Scientist: The target is a phage protein, possibly a single domain of it: MAYVDSDYYKNTYKGTFIPDAELDSKLELASDDINSLTYNRIIGAGFDNLTPFQQDKIKKAVCIQAEFNYQYGDYLDLPVDSYSAGSVNVSFGKESNGVRTPNSVVNYLSQTGLTCRIL

The starting design is a 91-residue minibinder: STLYEQRDLVLKKMERVVNSYFLYLMYQNGQISYNQMMKKVKSMGDKKMAKEIKKYAKPSEKNKKKMLKVYKREMTKLEKKAEKLSKKIDQ

Predicted structure:
């Protein structure tokens, strides 16, 4: 289940990285990552029951995460935050809740209030 | 305090509203007891949410719908404040 479809990615988010053949799959997997980062609160509340503001931030986060996963997916299983080969450096983001994610995803999700742990 | 600090305070208030509402849903679904829910909701310090949750505590679809309206109202107020602060920061 994905919080955005391919039309949103292409026409609203204006994404170009992910080819059509992989797009639906990557958006669905990124939505699962967003669920993990938000402690399944989106599932628990129902996406449609969130505010339009929260929905907007979640949709953007999914698109960014999908592009991140597409570009760096083969390196995300490694136990390092970055990779170097000669003078080239690649960052694999930071791990949160078992998900590697770029800072911009964390920033969008923090604005929703959905990322704070419940104690 | 800076504009960034003021926005962070608003975001923390949003987190309290979200967490209180999520606890309410867990209670309504039978996952936790009323006392477990209220203890955690009160510890968050959002007196408005605690009052509304107590008012709509009886398990029912009607009360869940009323509490959803409370959730959306309280979140919308805070989101408007956060966006106003974000615009000032971007100037």
């Amino acid at each position: 289940m994905a919080y955005v479809d391919s039309d949103y990615y292409k026409n609203t988010y204006k994404g170009t990285f992910i080819p059509d053949a992989e797009l639906d799959s990557k958006l669905e997997l990124a939505s699962d990552d967003i669920n993990s980062l938000t402690y399944n609160r989106i599932i628990g509340a129902g996406f449609d029951n969130l505010t339009p503001f929260q929905q907007d931030k979640i949709k953007k986060a999914v698109c960014i995460q999908a592009e991140f996963n597409y570009q760096y997916g083969d390196y995300l299983d490694l136990p390092v935050d970055s990779y170097s080969a000669g003078s080239v450096n690649v960052s694999f983001g930071k791990e949160s809740n078992g998900v590697r994610t770029p800072n911009s995803v964390v920033n969008y999700l923090s604005q929703t209030g959905l990322t704070c742990r419940i104690l | 305090s800076t504009l960034y600090e003021q926005r962070d305070l608003v975001l923390k208030k949003m987190e309290r509203v979200v967490n209180s509402y999520f606890l309410y849903l867990m209670y309504q679904n039978g996952q936790i007891s009323y006392n477990q829910m209220m203890k955690k909701v009160k510890s968050m310090g959002d007196k408005k949410m605690a009052k509304e949750i107590k008012k709509y505590a009886k398990p029912s679809e009607k009360n869940k719908k009323k509490m959803l309206k409370v959730y959306k109202r309280e979140m919308t107020k805070l989101e408007k404040k956060a966006e106003k602060l974000s615009k000032k920061i971007d100037q």

Where do the two meet?

Colleague: The target site includes helical residues such as R41, A45, N49, F53, Q54 and Q111, and loop residues such as T51, G113, L114, C116, I118 and L119. The binder meets it mainly with helices 1 and 4. All structures and binding effects here are computed rather than measured, so they may be mistaken.

Scientist: Does the binder's K40Q variant hold onto the target as well as the start?

Colleague: No, it is predicted to hold on far less well. K40, on helix 2, rests against target L119; with glutamine, no reliable bound arrangement emerges. L119 ends the target chain shown, so lysine's positive charge may suit its terminal carboxylate. The start remains the incumbent, our best design so far.

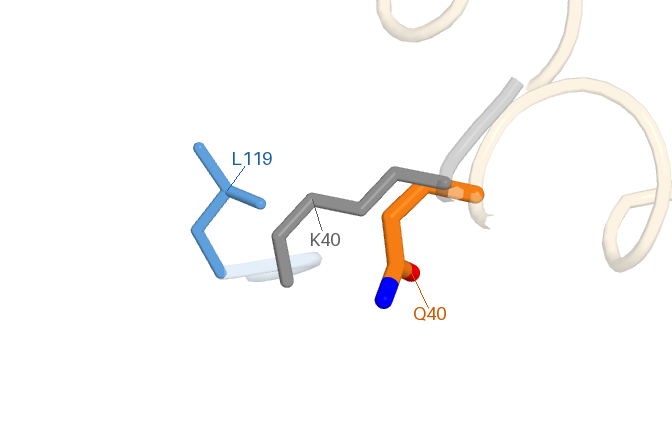
K40Q beside target L119, with the old side chain gray, the new one orange and the target's residues blue. In every panel, a dashed line is a polar contact in that particular model; the discussion ignores those that don't recur across predictions.

Scientist: Is M14I predicted to strengthen or weaken binding?

Colleague: To strengthen it, so this design becomes the incumbent. On helix 1, methionine only grazes target F53, Q111 and T112, and isoleucine grazes Q111, T112 and G113. Elsewhere, binder M75 settles against target T51 and Q54, while binder E15 loses target G113. The shorter, branched side chain may let neighbouring helix 4 seat better.

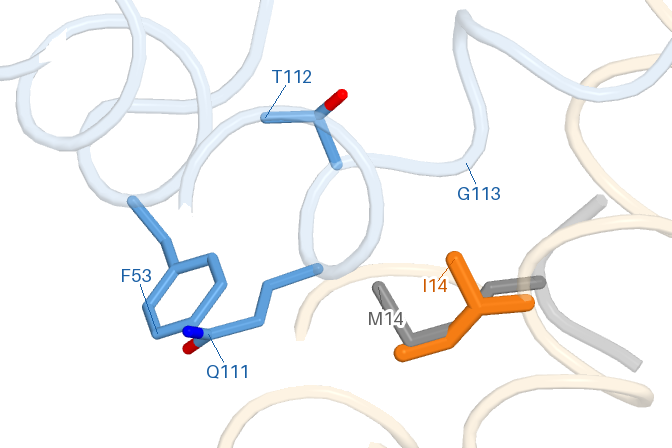
M14I with target F53, Q111, T112 and G113.

Scientist: Any binding penalty from E15L?

Colleague: Yes, a large predicted one. E15, on helix 1, lies against target C116, and with leucine the binder has no dependable placement. This spot may need a polar or charged group, though the contact alone doesn't show why.

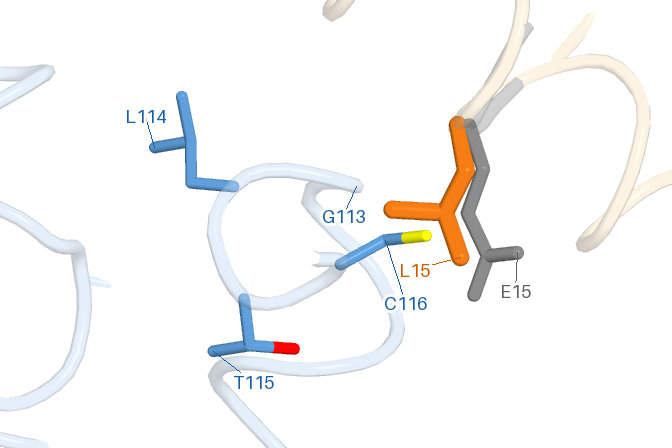
E15L laid onto the earlier design's pose, near target G113, L114, T115 and C116.

Scientist: Does the Y71L design keep the incumbent's grip?

Colleague: No, its modelled grip is far weaker. Y71, on helix 4, hydrogen-bonds to target Q54. Leucine has neither the hydroxyl nor the ring's reach, which may be why the binder's position becomes uncertain.

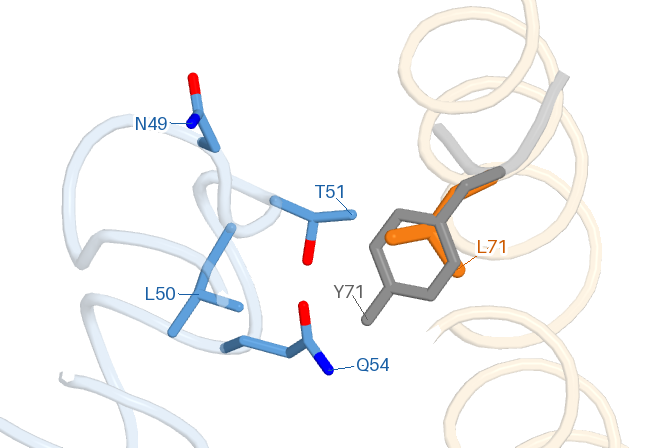
Y71L overlaid on the earlier pose, with target N49, L50, T51 and Q54.

Scientist: Should V18K strengthen binding or weaken it?

Colleague: It is predicted to weaken it greatly. V18, on helix 1, nestles against target G113 and L114, whereas the lysine design yields no convincing complex. A compact nonpolar group suits a close approach to this loop; a long, charged one probably lacks both room and water there.

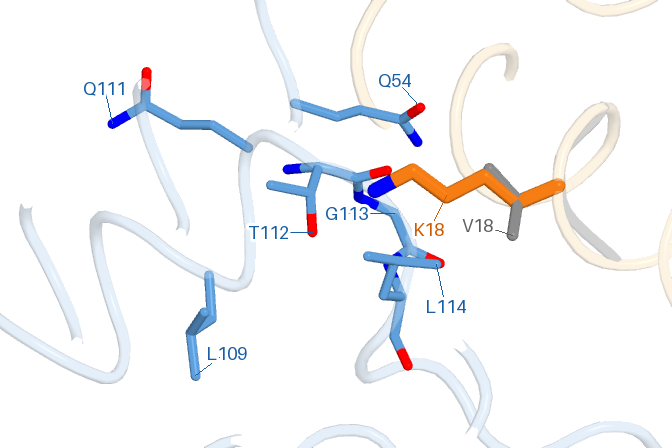
V18K overlaid on the earlier pose, with target residues including G113 and L114.

Scientist: Is there a penalty for Y71F?

Colleague: Yes, predicted binding falls. Phenylalanine cannot make tyrosine's hydrogen bond to target Q54, and only brushes that residue and target N49. The loss is smaller than with leucine, suggesting that the ring and the hydroxyl each contribute.

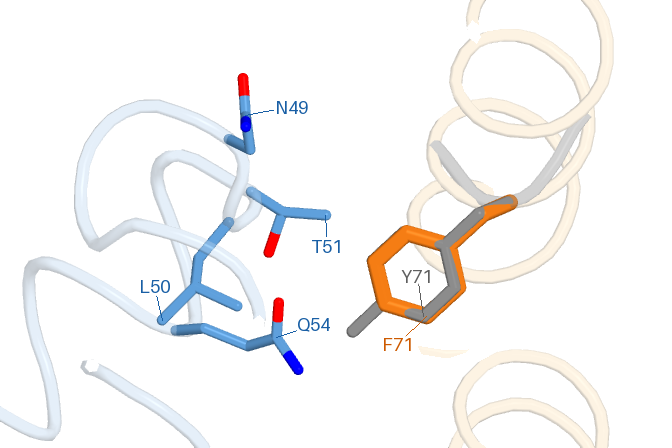
Y71F with target N49, L50, T51 and Q54.

Scientist: With L25M, does the binder hold on as well as before?

Colleague: No, much less well in the prediction. L25, on helix 1, covers target A45, while methionine finds no lasting contact. Both are hydrophobic, but branched leucine may fit over the small alanine better than a flexible, unbranched chain.

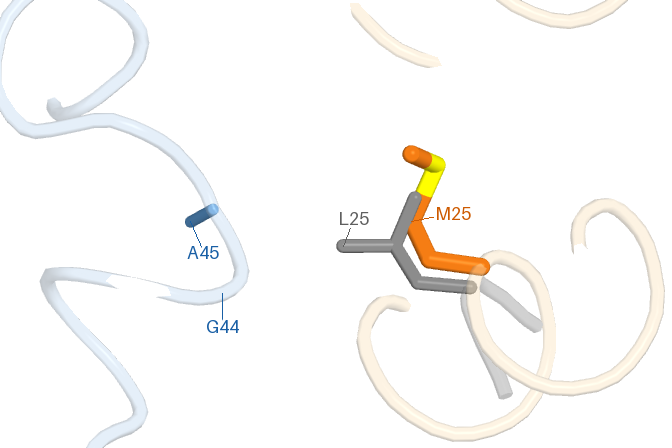
L25M with target G44 and A45.

Scientist: Which way is M75Y expected to move binding?

Colleague: Sharply downward. M75, on helix 4, fits against target T51 and Q54, and with tyrosine the binder cannot be placed with confidence. A broad, rigid ring may not fit where methionine can bend.

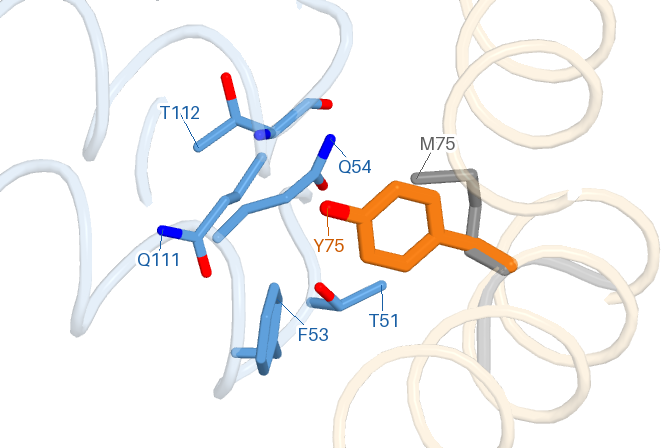
M75Y overlaid on the earlier pose, with target residues including T51, F53 and Q54.

Scientist: Does R7L cost any binding?

Colleague: Yes, it carries a predicted cost. R7, early in helix 1, just reaches target Q111, and leucine makes no consistent contact. Arginine's length or charge might help, but so faint a touch doesn't fully explain the result.

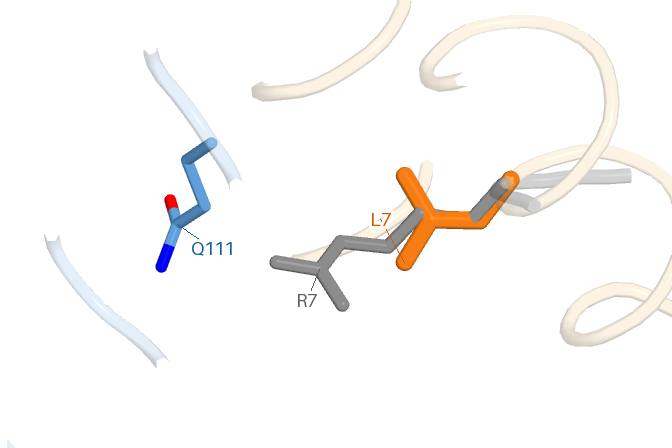
R7L with target Q111.

Scientist: Does K72Y hold the target as well as the incumbent does?

Colleague: No, its computed hold is weaker. K72, on helix 4, leans on target N49. Tyrosine lies against target N49 and L50 and hydrogen-bonds to their backbone, but binder V18 loses target L114. The local gain may come at the expense of helix 1's fit.

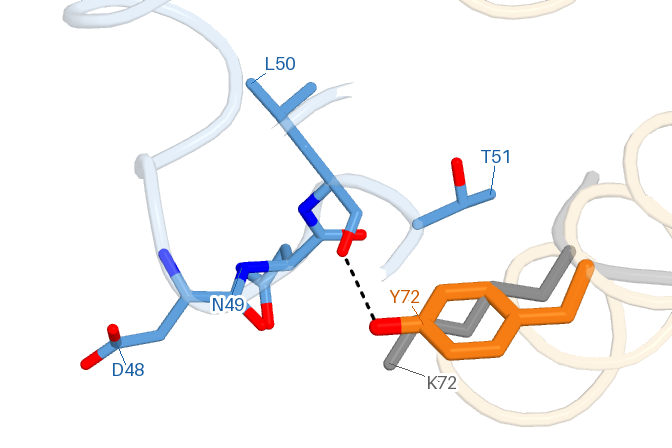
K72Y with target D48, N49, L50 and T51.

Scientist: Stronger or weaker binding with L68R?

Colleague: Far weaker, by prediction. L68, on helix 4, sits against target N49; with arginine, no trustworthy docking appears. The position may call for leucine's compact shape even though its partner is polar.

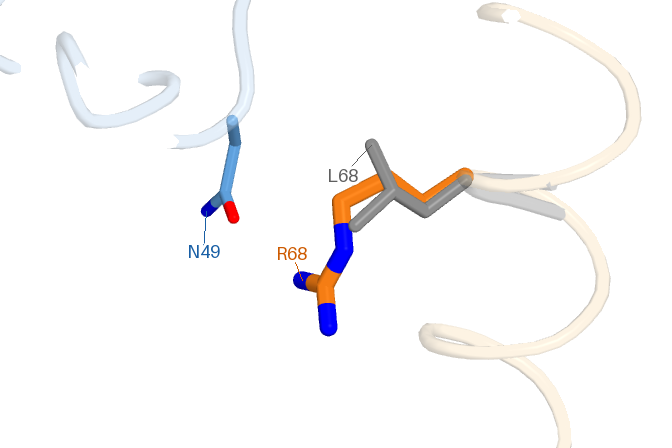
L68R overlaid on the earlier pose, beside target N49.

Scientist: Any penalty from M75T?

Colleague: Yes, a heavy one is predicted. Threonine keeps methionine's contact with target T51 but loses target Q54. It is probably too short, and it is also less comfortable in a helix. Taken with the tyrosine swap, this suggests a need for reach without bulk.

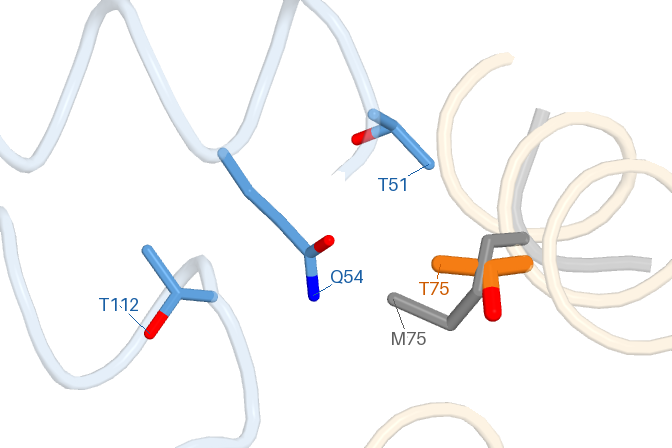
M75T with target T51, Q54 and T112.

Scientist: Does the binder hold on as firmly with L68Y?

Colleague: No, far less firmly, as modelled. Leucine's contact with target N49 gives way to an ill-defined complex. Arginine and tyrosine differ chemically, but both are larger and more polar than leucine, so either property could be responsible.

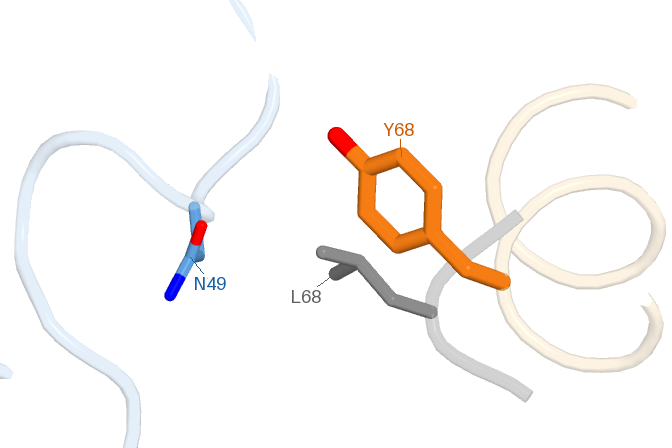
L68Y beside target N49.

Scientist: Is E79V predicted to tighten or loosen binding?

Colleague: To loosen it a great deal. E79, on helix 4, hydrogen-bonds to target T51 and presses against both it and target F53. The valine design has no clear binding position, plausibly because its short, nonpolar side chain cannot replace that bond.

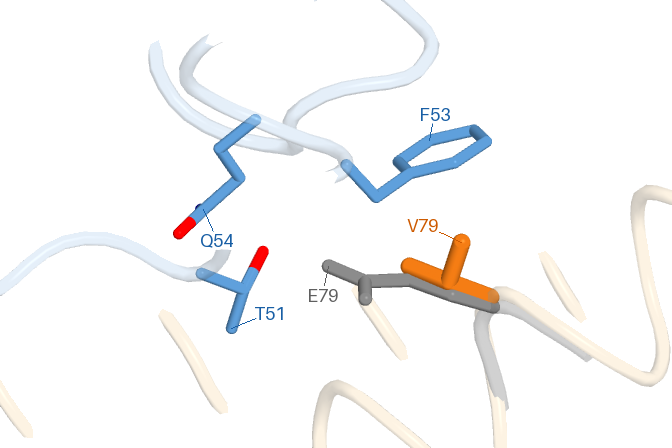
E79V overlaid on the earlier pose, with target T51, F53 and Q54.

Scientist: Does R7M bring a penalty?

Colleague: Yes, expected binding drops. Arginine's light touch on target Q111 disappears, and methionine makes no steady replacement. Leucine fares similarly, hinting that charge or polarity matters here. The M14I design is still the incumbent.

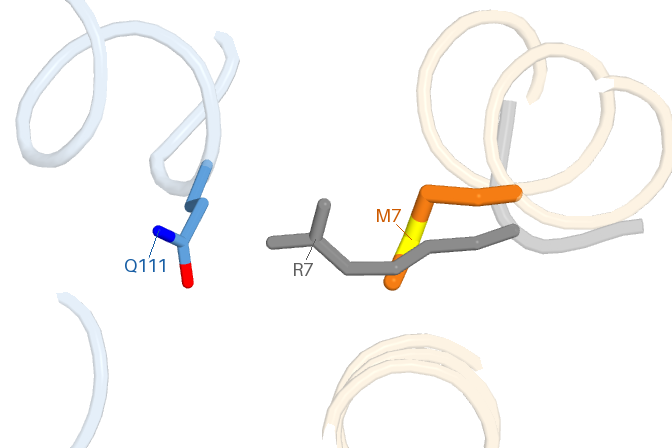
R7M with target Q111.

Scientist: Does the A82Y design still hold on as well?

Colleague: Yes, and it is predicted to hold far better. A82, on helix 4, has no persistent target contact, whereas tyrosine lies against target Q111. The ring apparently spans a gap that alanine cannot. The new incumbent carries both M14I and A82Y.

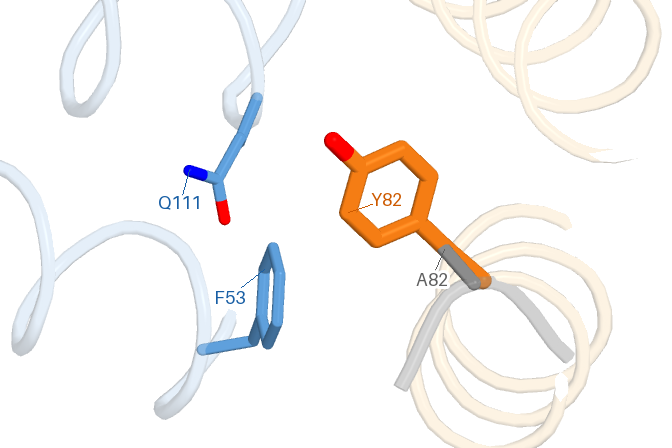
A82Y with target F53 and Q111.

Scientist: Does E83S strengthen or weaken binding?

Colleague: Neither; predicted binding stays about the same. E83, on helix 4, rests on target F53, which serine only skims. That contact seems to contribute little, and the incumbent stands.

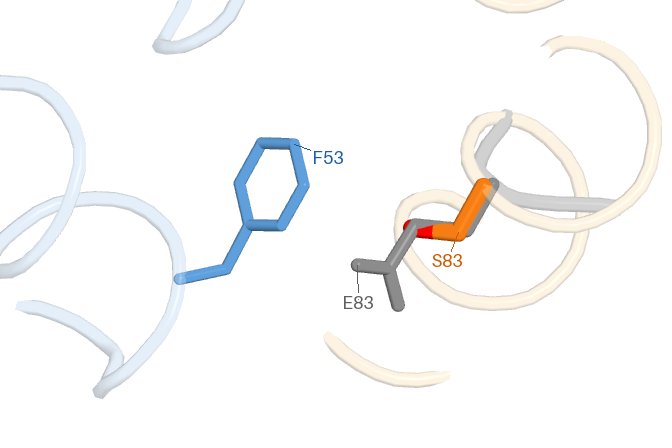
E83S with target F53.

Scientist: Any binding cost to D90E?

Colleague: None is predicted, and no bonus either. Neither residue, near the end of helix 4, stays in touch with the target, and the charge is unchanged. The swap isn't kept.

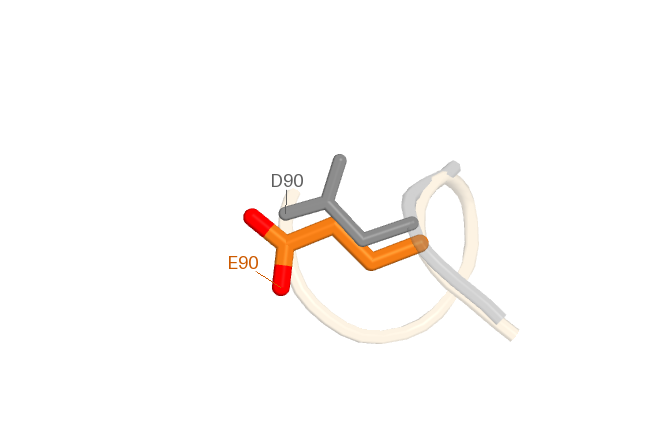
D90E, with no target residue close enough to draw.

Scientist: Does L23F hold on as well as the incumbent?

Colleague: Yes, about as well in the prediction. L23, on helix 1, contacts target I118. Phenylalanine meets target L119 instead, and binder N19 also loses target I118. It looks like an even trade, and the incumbent stays.

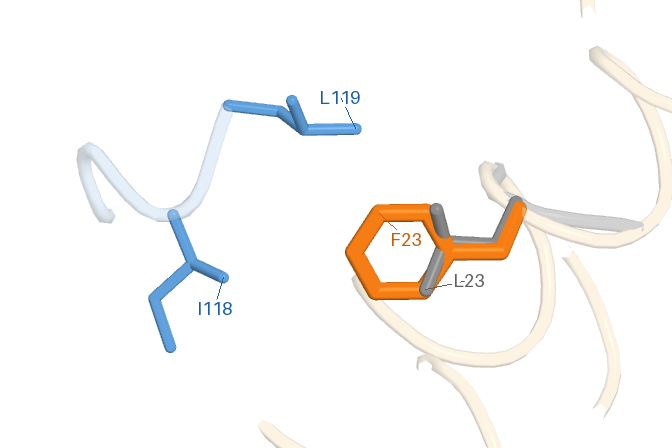
L23F with target I118 and L119.

Scientist: Which design ranks best overall?

Colleague: The one with M14I and A82Y. It has a confidently modelled interface and far better predicted binding than the start: STLYEQRDLVLKKIERVVNSYFLYLMYQNGQISYNQMMKKVKSMGDKKMAKEIKKYAKPSEKNKKKMLKVYKREMTKLEKKYEKLSKKIDQ

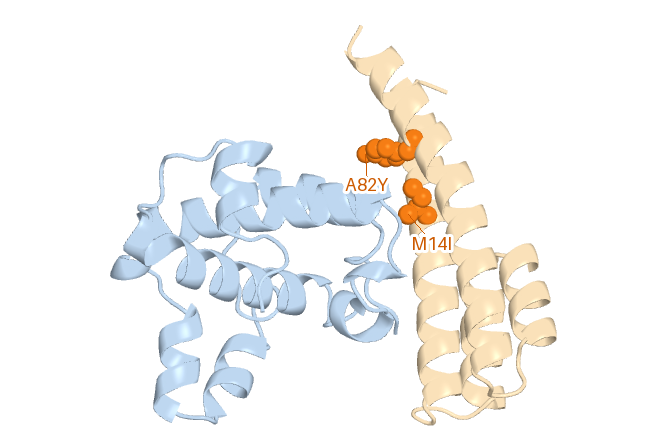
The whole final complex, with the target pale blue, the binder pale orange and the side chains that differ from the start as orange spheres.

Scientist: So what does this target want from a binder?

Colleague: On helix 1, the predictions favor branched nonpolar side chains: I14, V18 against target G113 and L114, and L25 over target A45. Binder F22 also lies on target R41, A45 and L114, though no swap tests it. Charged residues are preferred at binder R7, E15 and helix 2's K40, which in the best design hydrogen-bonds to the backbone of target L119.

On helix 4, they favor compact L68 and flexible K72 at target N49, slender M75 across target T51 and Q54, and Y82's ring on target Q111. They also favor hydrogen bonds from binder Y71 to target Q54 and from binder E79 to target T51. Binder positions 23, 83 and 90 tolerate the swaps tried.

The predictions argue against putting charge at binder position 18, enlarging 68, making 75 bulkier or shorter, or trading the polar groups at 7, 15, 71 and 79 for nonpolar ones. They favor an added contact when the rest of the interface stays in place.